The target is an Hpt (histidine phosphotransfer) domain-containing protein from Ferrimonas. Its binding site lies on helices, where a nonpolar patch is bordered by charged and polar residues.

Target sequence: MAVILNETCIDNLAADAGEDLLGELITVFIDEMEHRQEQVREANVMGQYQELAHSIKGSALTFGADALAEIAKEIEHRSKDQDQEVTAKLPELELCLKQTREQYQNYLNKLP

The binder is a nanobody, which starts as: QVQLQESGGGLVQAGGSLRLSCAASRSLSGMTFANWYRQPPGMQRELVATILSSGRLKYADSVKGRFTISRDRARNTVYLQMNSLKPEDTGVYYCNAFARDEEDGRFRIYWGQGTQVTVSS

A model of the two together, with the target as the first chain:
């Protein structure tokens, strides 16, 4: 089962970007996920699902949101293939976006 | 791929001003932050200024009140305005940015090649 928040990825991100900036990076990720959650609610065509999933996947992989990345990868793939059953996956994506935001907010609150 | 190029360095007398530019080869619409660093002769690279996508700015104590970081979104360029320059500001100035790579959607850190700033007394 993929984790919601992969601390090793976050540690690597902090090492690459600078420890002093980690809180700002996590904040940007949380804000993006909130924006994406709104976009998912409004999306209604395959091209929108594909574009949203592509963006969510890229951000999730960067920040270590592995569970979110897996769901986004599946939705991107199904949307590219014009698989109408992808719409049944959208509630799962929305839930994972919410859970991911909550876990990353908790992580942010614990930073020094 | 995004590439960063610094420009605007040169020789200037103490008390003078320079404006450094850090131009991106592609859009930085997904930019999270950009930094200016400097490497004085014989010393390690040090952080000078940060601009975040939120617009929040951070400065090293040694440059506060003298340097200003800014962004021109239309030109995909980050600037460092350096006023009241001192000989200790001499060094190679580098920019970096944390931005989304449009091909795979991942964020990456991009570095420029550096531009020399020399402040004579």
């Amino acid at each position: 089962m993929a984790v919601i928040l992969n601390e090793t990825c976050i540690d690597n991100l902090a090492a690459d970007a600078g420890e002093d900036l980690l809180g700002e990076l996590i904040t940007v990720f949380i804000d993006e996920m909130e924006h994406r959650q709104e976009q998912v609610r409004e999306a209604n065509v395959m091209g929108q699902y594909q574009e949203l999933a592509h963006s969510i996947k890229g951000s999730a992989l960067t920040f270590g949101a592995d569970a979110l990345a897996e769901i986004a990868k599946e939705i991107e793939h199904r949307s590219k293939d014009q698989d109408q059953e992808v719409t049944a996956k959208l509630p799962e994506l929305e839930l994972c976006l919410k859970q991911t935001r909550e876990q990353y907010q908790n992580y942010l609150n614990k930073l020094p | 791929q995004v590439q960063l190029q610094e420009s605007g360095g040169g020789l200037v007398q103490a008390g003078g001003s320079l404006r450094l530019s850090c131009a991106a080869s592609r859009s930085l619409s997904g930019m999270t932050f950009a930094n200016w660093y400097r490497q004085p002769p014989g010393m390690q690279r040090e952080l000078v200024a940060t601009i975040l996508s939120s617009g929040r700015l951070k400065y090293a104590d040694s440059v506060k009140g003298r340097f200003t970081i800014s962004r021109d979104r239309a030109r995909n360029t980050v600037y460092l305005q350096m006023n009241s320059l001192k000989p200790e500001d001499t060094g190679v100035y580098y920019c970096n940015a944390f931005a989304r790579d449009e091909e795979d959607g991942r964020f990456r850190i991009y570095w420029g090649q550096g531009t020399q700033v020399t402040v004579s007394s």

Residues are numbered sequentially along each chain, without an antibody numbering scheme. Every structure and binding effect here is a computational prediction, with no experiment behind it.

Initially, the binder's CDR1 lies against target Ala17, Leu21, Leu25 and Val28, its CDR2 meets Glu24, and its CDR3 reaches across to Glu32 and the stretch from His54 to Phe63. Each mutant is compared with its parent, the best design so far.

The first mutant, S53D with I109R, is computed to be unfavorable. In the parent, binder Ser53 grazes target Val28, and binder Ile109 rests against target Asp16 and Ala17. Both mutations bring charge near nonpolar surface, but the mutant cannot be placed reliably, so the cause is uncertain.

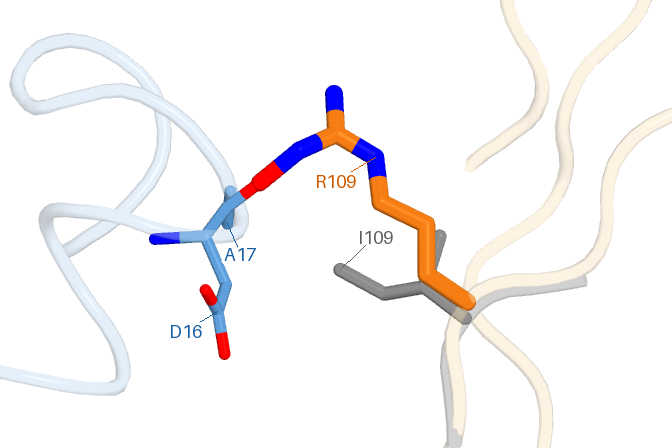
I109R beside target Asp16 and Ala17, with the old side chain gray, the new one orange and target residues blue. Here and below, any dashes link polar atoms that lie close in one sampled model; some don't hold up in repeat predictions, and the text doesn't count them.

T32Q with E103D is computed to be neutral. Binder Gln32 keeps threonine's contact with target Val28 but loses Leu25, while the shorter acid at 103 still skims target His54. Binder Phe107 also leaves target Ser59, at no evident cost.

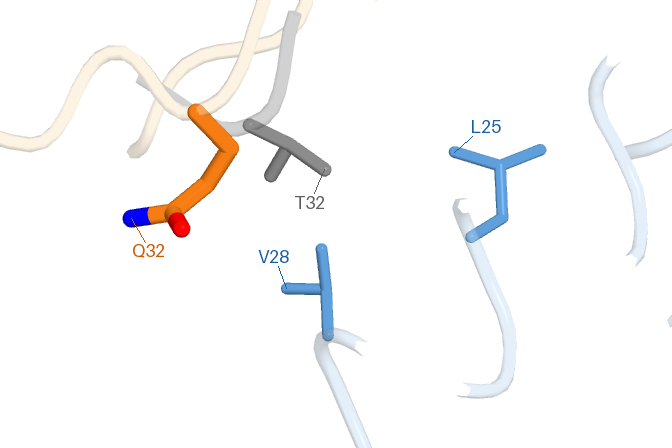
T32Q with target Leu25 and Val28.

For F98W with R100L, the computed effect is strongly unfavorable, and no dependable pose emerges. Binder Phe98 had nestled against target Leu13, Leu25 and Phe63, where tryptophan may be too bulky. Binder Arg100 had formed a salt bridge with target Glu32 and hydrogen bonds to Ser59 and the Ser55 backbone, which a leucine side chain cannot supply.

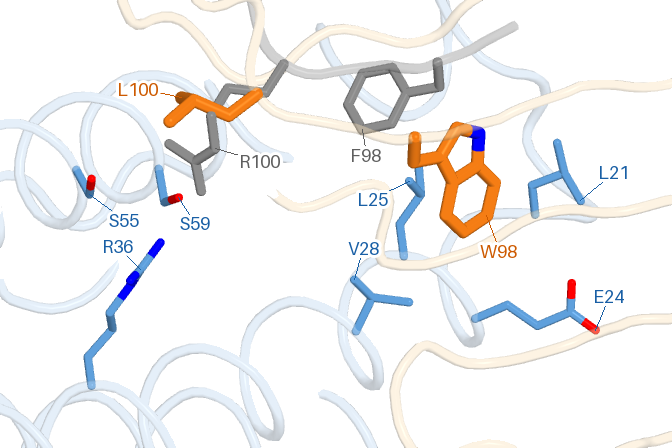
F98W and R100L with target Leu21, Glu24, Leu25, Val28, Arg36, Ser55 and Ser59.

Pairing T32Q with F33I is computed to be favorable, and this mutant becomes the parent. Binder Gln32 again touches Val28 and gives up Leu25. Binder Ile33 lies against target Glu24 and Leu25, whereas phenylalanine met Ala17, Leu21 and Leu25. A compact, branched side chain may fit this helix better, although F33I is never tested alone.

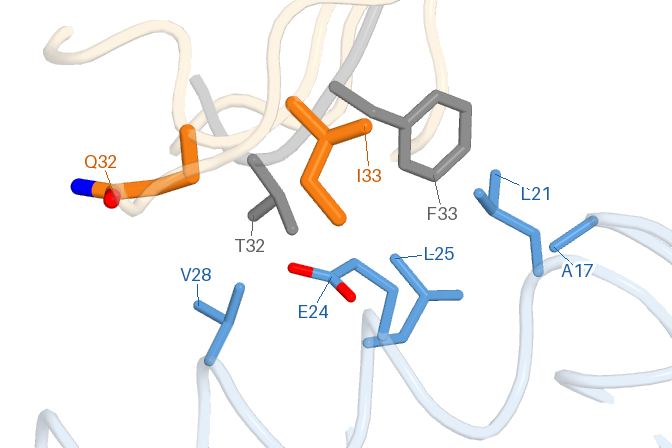
F33I and T32Q with target Ala17, Leu21, Glu24, Leu25 and Val28.

F98V with D104E is computed to be strongly unfavorable, leaving the binding pose unresolved. Binder Asp104 only brushed target His54 and Gly58, while Phe98 sat against Leu25 and Phe63. Valine may be too short to fill that space, though the second mutation could contribute.

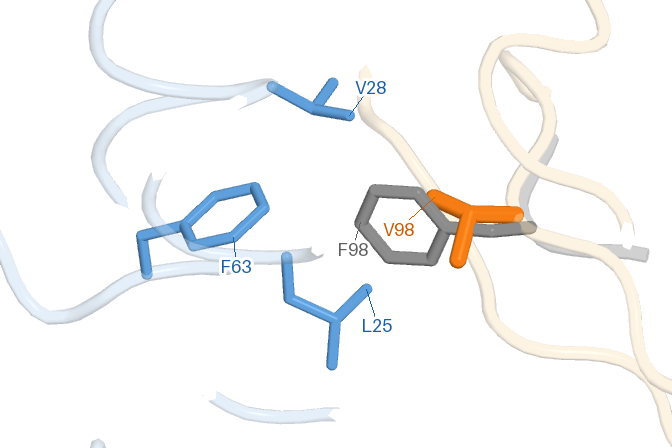
F98V with target Leu25, Val28 and Phe63.

Combining I33E and R100S is also computed to be very unfavorable, again without a reliable pose. Glutamate replaces an isoleucine beside target Glu24 and Leu25, risking both repulsion and a buried charge. Serine lacks the reach and charge that let binder Arg100 pair with target Glu32.

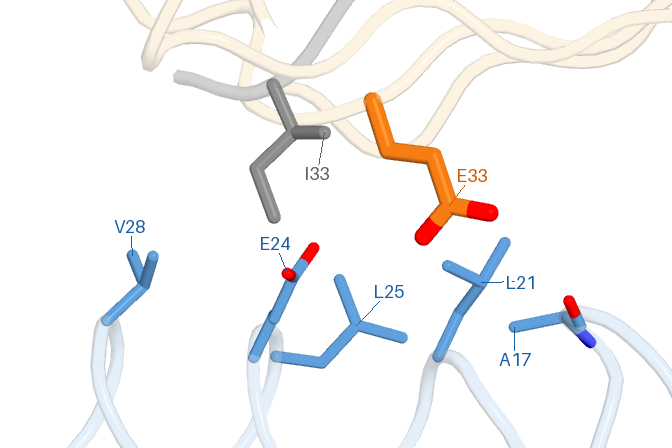
I33E with target Ala17, Leu21, Glu24, Leu25 and Val28.

F107Y together with I109F is computed to be favorable, and both are carried forward. Binder Tyr107 keeps the backbone hydrogen bond to target Thr62, now contacts Val28 and Phe63, and hydrogen-bonds to Glu32, as its added hydroxyl allows. Binder Phe109 trades target Asp16 for Leu21 and Leu25 while retaining Ala17. Binder Glu103 also gains a backbone hydrogen bond with target His54. Better nonpolar coverage and the new polar links could both help.

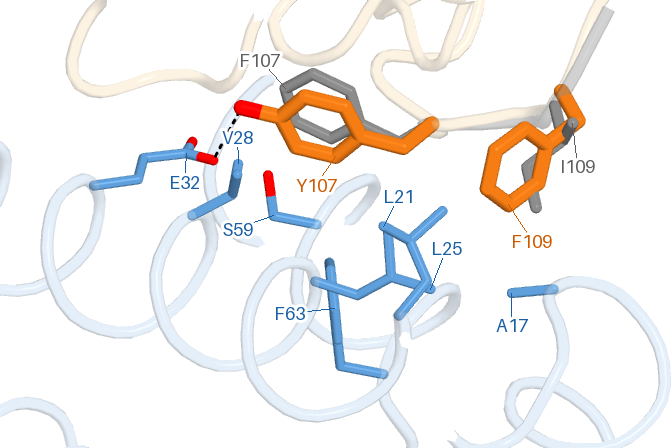
F107Y and I109F with target Ala17, Leu21, Leu25, Val28, Glu32, Ser59 and Phe63.

The computed effect of K58R with E103I is negligible. Binder Lys58 has no persistent contact in this parent, and arginine only grazes target Asp20 and Leu21. Binder Ile103 preserves the hydrogen bond with target His54, which uses the backbone and so need not depend on the side chain.

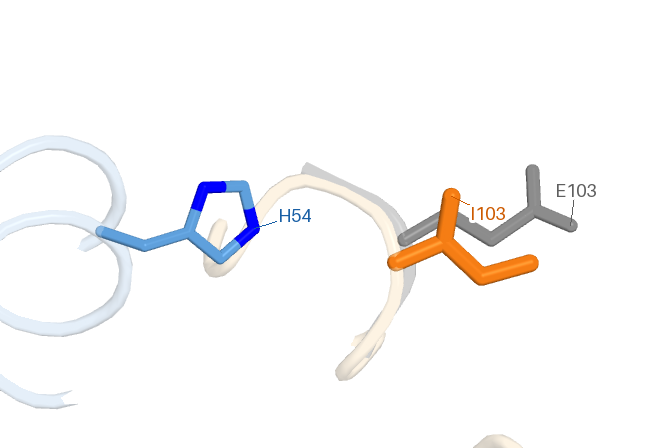
E103I with target His54.

I33M with F109R is computed to be highly unfavorable. Binder residue 33 shifts from target Glu24 and Val28 to Leu21 and Leu25. Binder Arg109 still touches Ala17 and hydrogen-bonds to the Asp16 and Ala17 backbone, but abandons the leucines that phenylalanine covered. Elsewhere, binder Leu47 reaches target Leu21, Lys58 pairs with Glu24, and Glu103 loses its His54 bond. The new polar contacts apparently cannot make up for the disturbed packing.

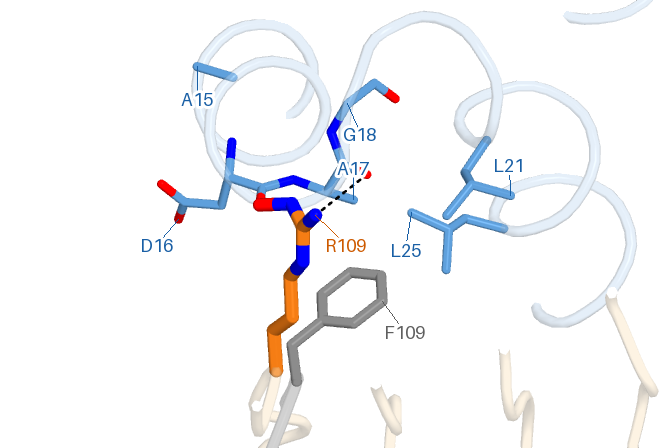
F109R with target Ala15, Asp16, Ala17, Gly18, Leu21 and Leu25.

With G105L and F109H, the change is computed to be sharply unfavorable. Binder Leu105 leans on target His54 and Ser55 but loses glycine's backbone-to-backbone hydrogen bond with Ser59. The smaller, more polar His109 retains only target Ala17. Either loss could matter, and a new contact between binder Tyr107 and target Thr62 does not compensate.

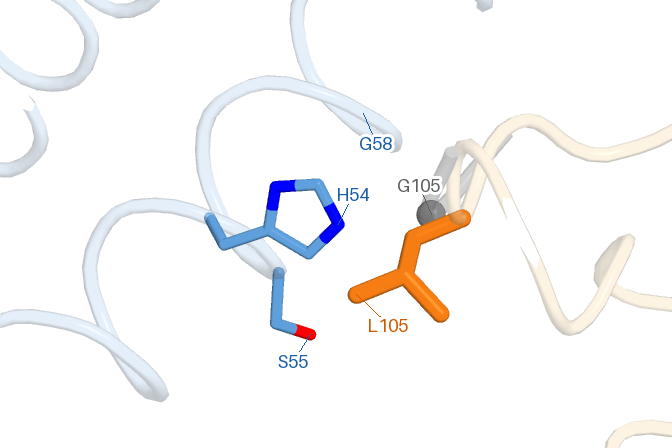
G105L with target His54, Ser55 and Gly58.

G105A with R108A is computed to be favorable, giving a new parent. Binder Ala105 touches target His54 and Ser55 while keeping the backbone bond to Ser59, so a methyl group seems to fit where leucine may displace the loop. Binder residue 108 has no lasting target contact before or after, though an indirect contribution remains possible.

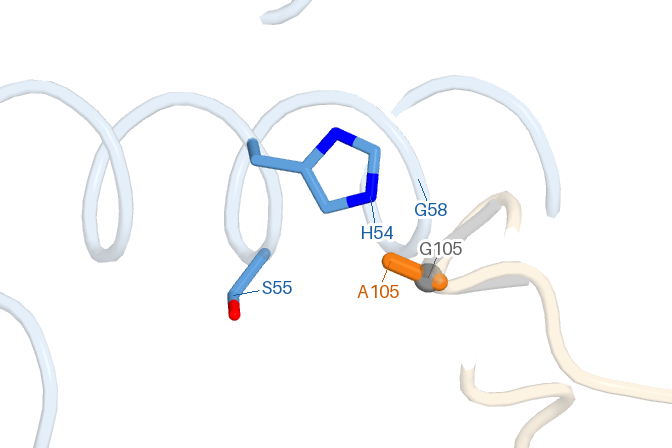
G105A with target His54, Ser55 and Gly58.

The mutant carrying S53A and R100H is computed to be unfavorable. Binder residue 53 loses faint contacts with target Glu24 and Val28. Binder His100 hydrogen-bonds to target Glu32, but arginine's salt bridge and serine bonds disappear, and binder Ala105 lets go of Ser55 and Ser59. These losses seem to outweigh binder Arg56 pairing with target Glu24 and Tyr107 settling against Glu32 and Ser59.

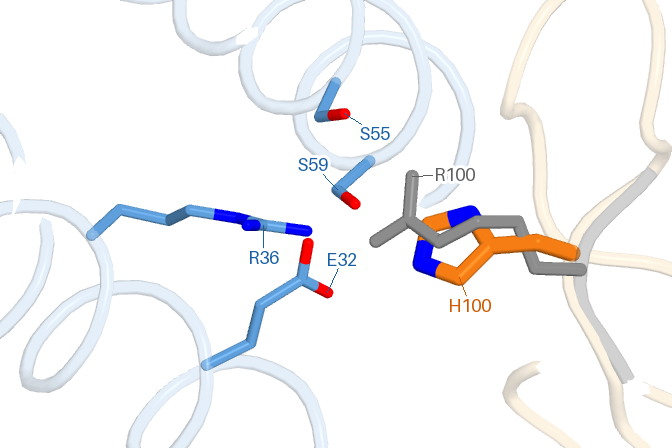
R100H with target Glu32, Arg36, Ser55 and Ser59.

I33N plus F98Y is computed to be severely unfavorable, with no trustworthy pose. Binder Ile33 had covered target Leu21, Glu24 and Val28, and Phe98 had met Leu25 and Phe63. Both mutations put polar groups into largely nonpolar surroundings, where shedding water may be costly.

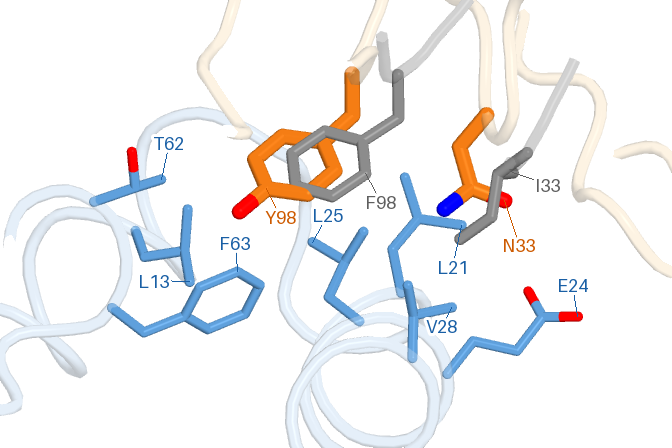
F98Y and I33N with target Leu13, Leu21, Glu24, Leu25, Val28, Thr62 and Phe63.

Introducing G30R and D101N is computed to make little difference. Neither binder position engages the target consistently in either design. Binder Tyr107 gains contact with target Glu32, while Arg100 loses its serine hydrogen bonds but keeps its salt bridge, suggesting that those bonds are not indispensable.

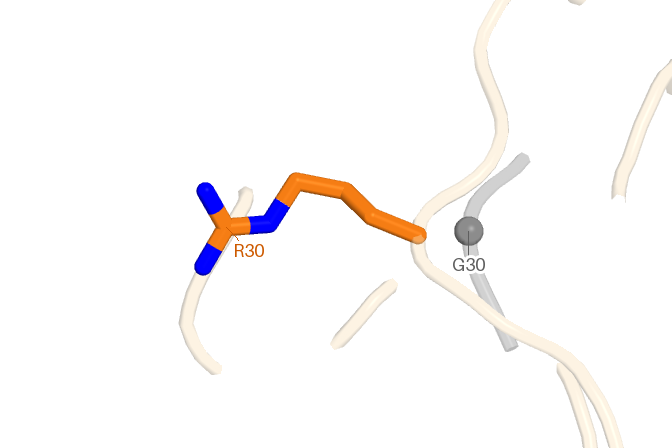
G30R, with no target residue close enough to be drawn.

S53A with K58R is computed to be neutral. Binder Ala53 still grazes target Val28, though no longer Glu24, and Arg58 forms a salt bridge with Glu24 that lysine lacked. Such a pair may gain little if it competes with water. Since S53A is tolerated here, R100H is the likelier cause of the earlier setback.

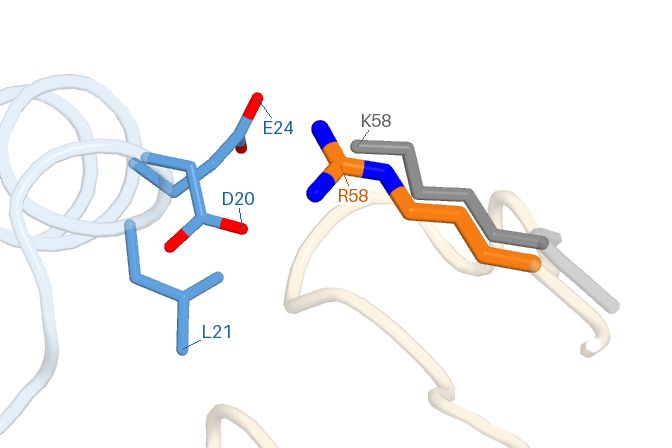
K58R with target Asp20, Leu21 and Glu24.

Finally, L52N with R100D is computed to be strongly unfavorable. Binder Leu52 rested against target Glu24, which asparagine scarcely reaches. Binder Asp100 keeps none of arginine's contacts, and Ala105 loses its bond to target Ser59. The short acid may be repelled by target Glu32, and it finds no partner in nearby Arg36.

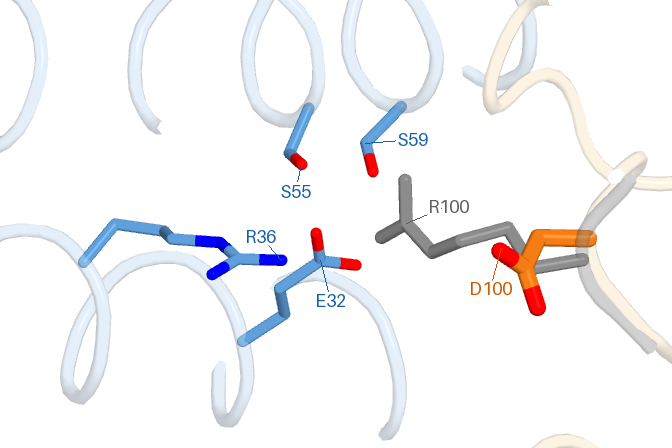
R100D with target Glu32, Arg36, Ser55 and Ser59.

The best design carries T32Q, F33I, G105A, F107Y, R108A and I109F. It is computed to be far more favorable than the start, with a confidently predicted interface.

Its sequence is: QVQLQESGGGLVQAGGSLRLSCAASRSLSGMQIANWYRQPPGMQRELVATILSSGRLKYADSVKGRFTISRDRARNTVYLQMNSLKPEDTGVYYCNAFARDEEDARYAFYWGQGTQVTVSS

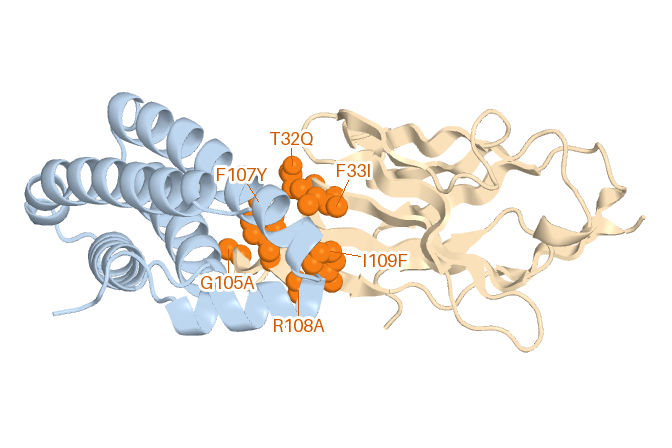
The final complex, with the target pale blue, the binder pale orange and side chains that differ from the start as orange spheres.

For this target, the predictions favor nonpolar coverage of Ala17, Leu21, Leu25, Val28 and Phe63, supplied by isoleucine at binder position 33 and phenylalanine at 98 and 109. At target Glu32 they favor a long, positive arginine at binder 100, despite nearby Arg36, and a tyrosine at 107 that combines packing with hydrogen bonding. Binder 105 appears to need a small residue such as alanine, preserving the backbone bond to target Ser59. Binder Gln32, Leu52 and Arg106 complete the interface against target Val28, Glu24 and Gly58/Leu61, respectively.

Because the mutations come in pairs, these individual preferences are inferences. Extra salt bridges to target Glu24 show no clear predicted benefit, and binder positions 30, 58, 101 and 103 appear tolerant. The predictions argue against polar or charged side chains at binder 33 and 109, bulk at 105, and replacing Phe98 or Arg100.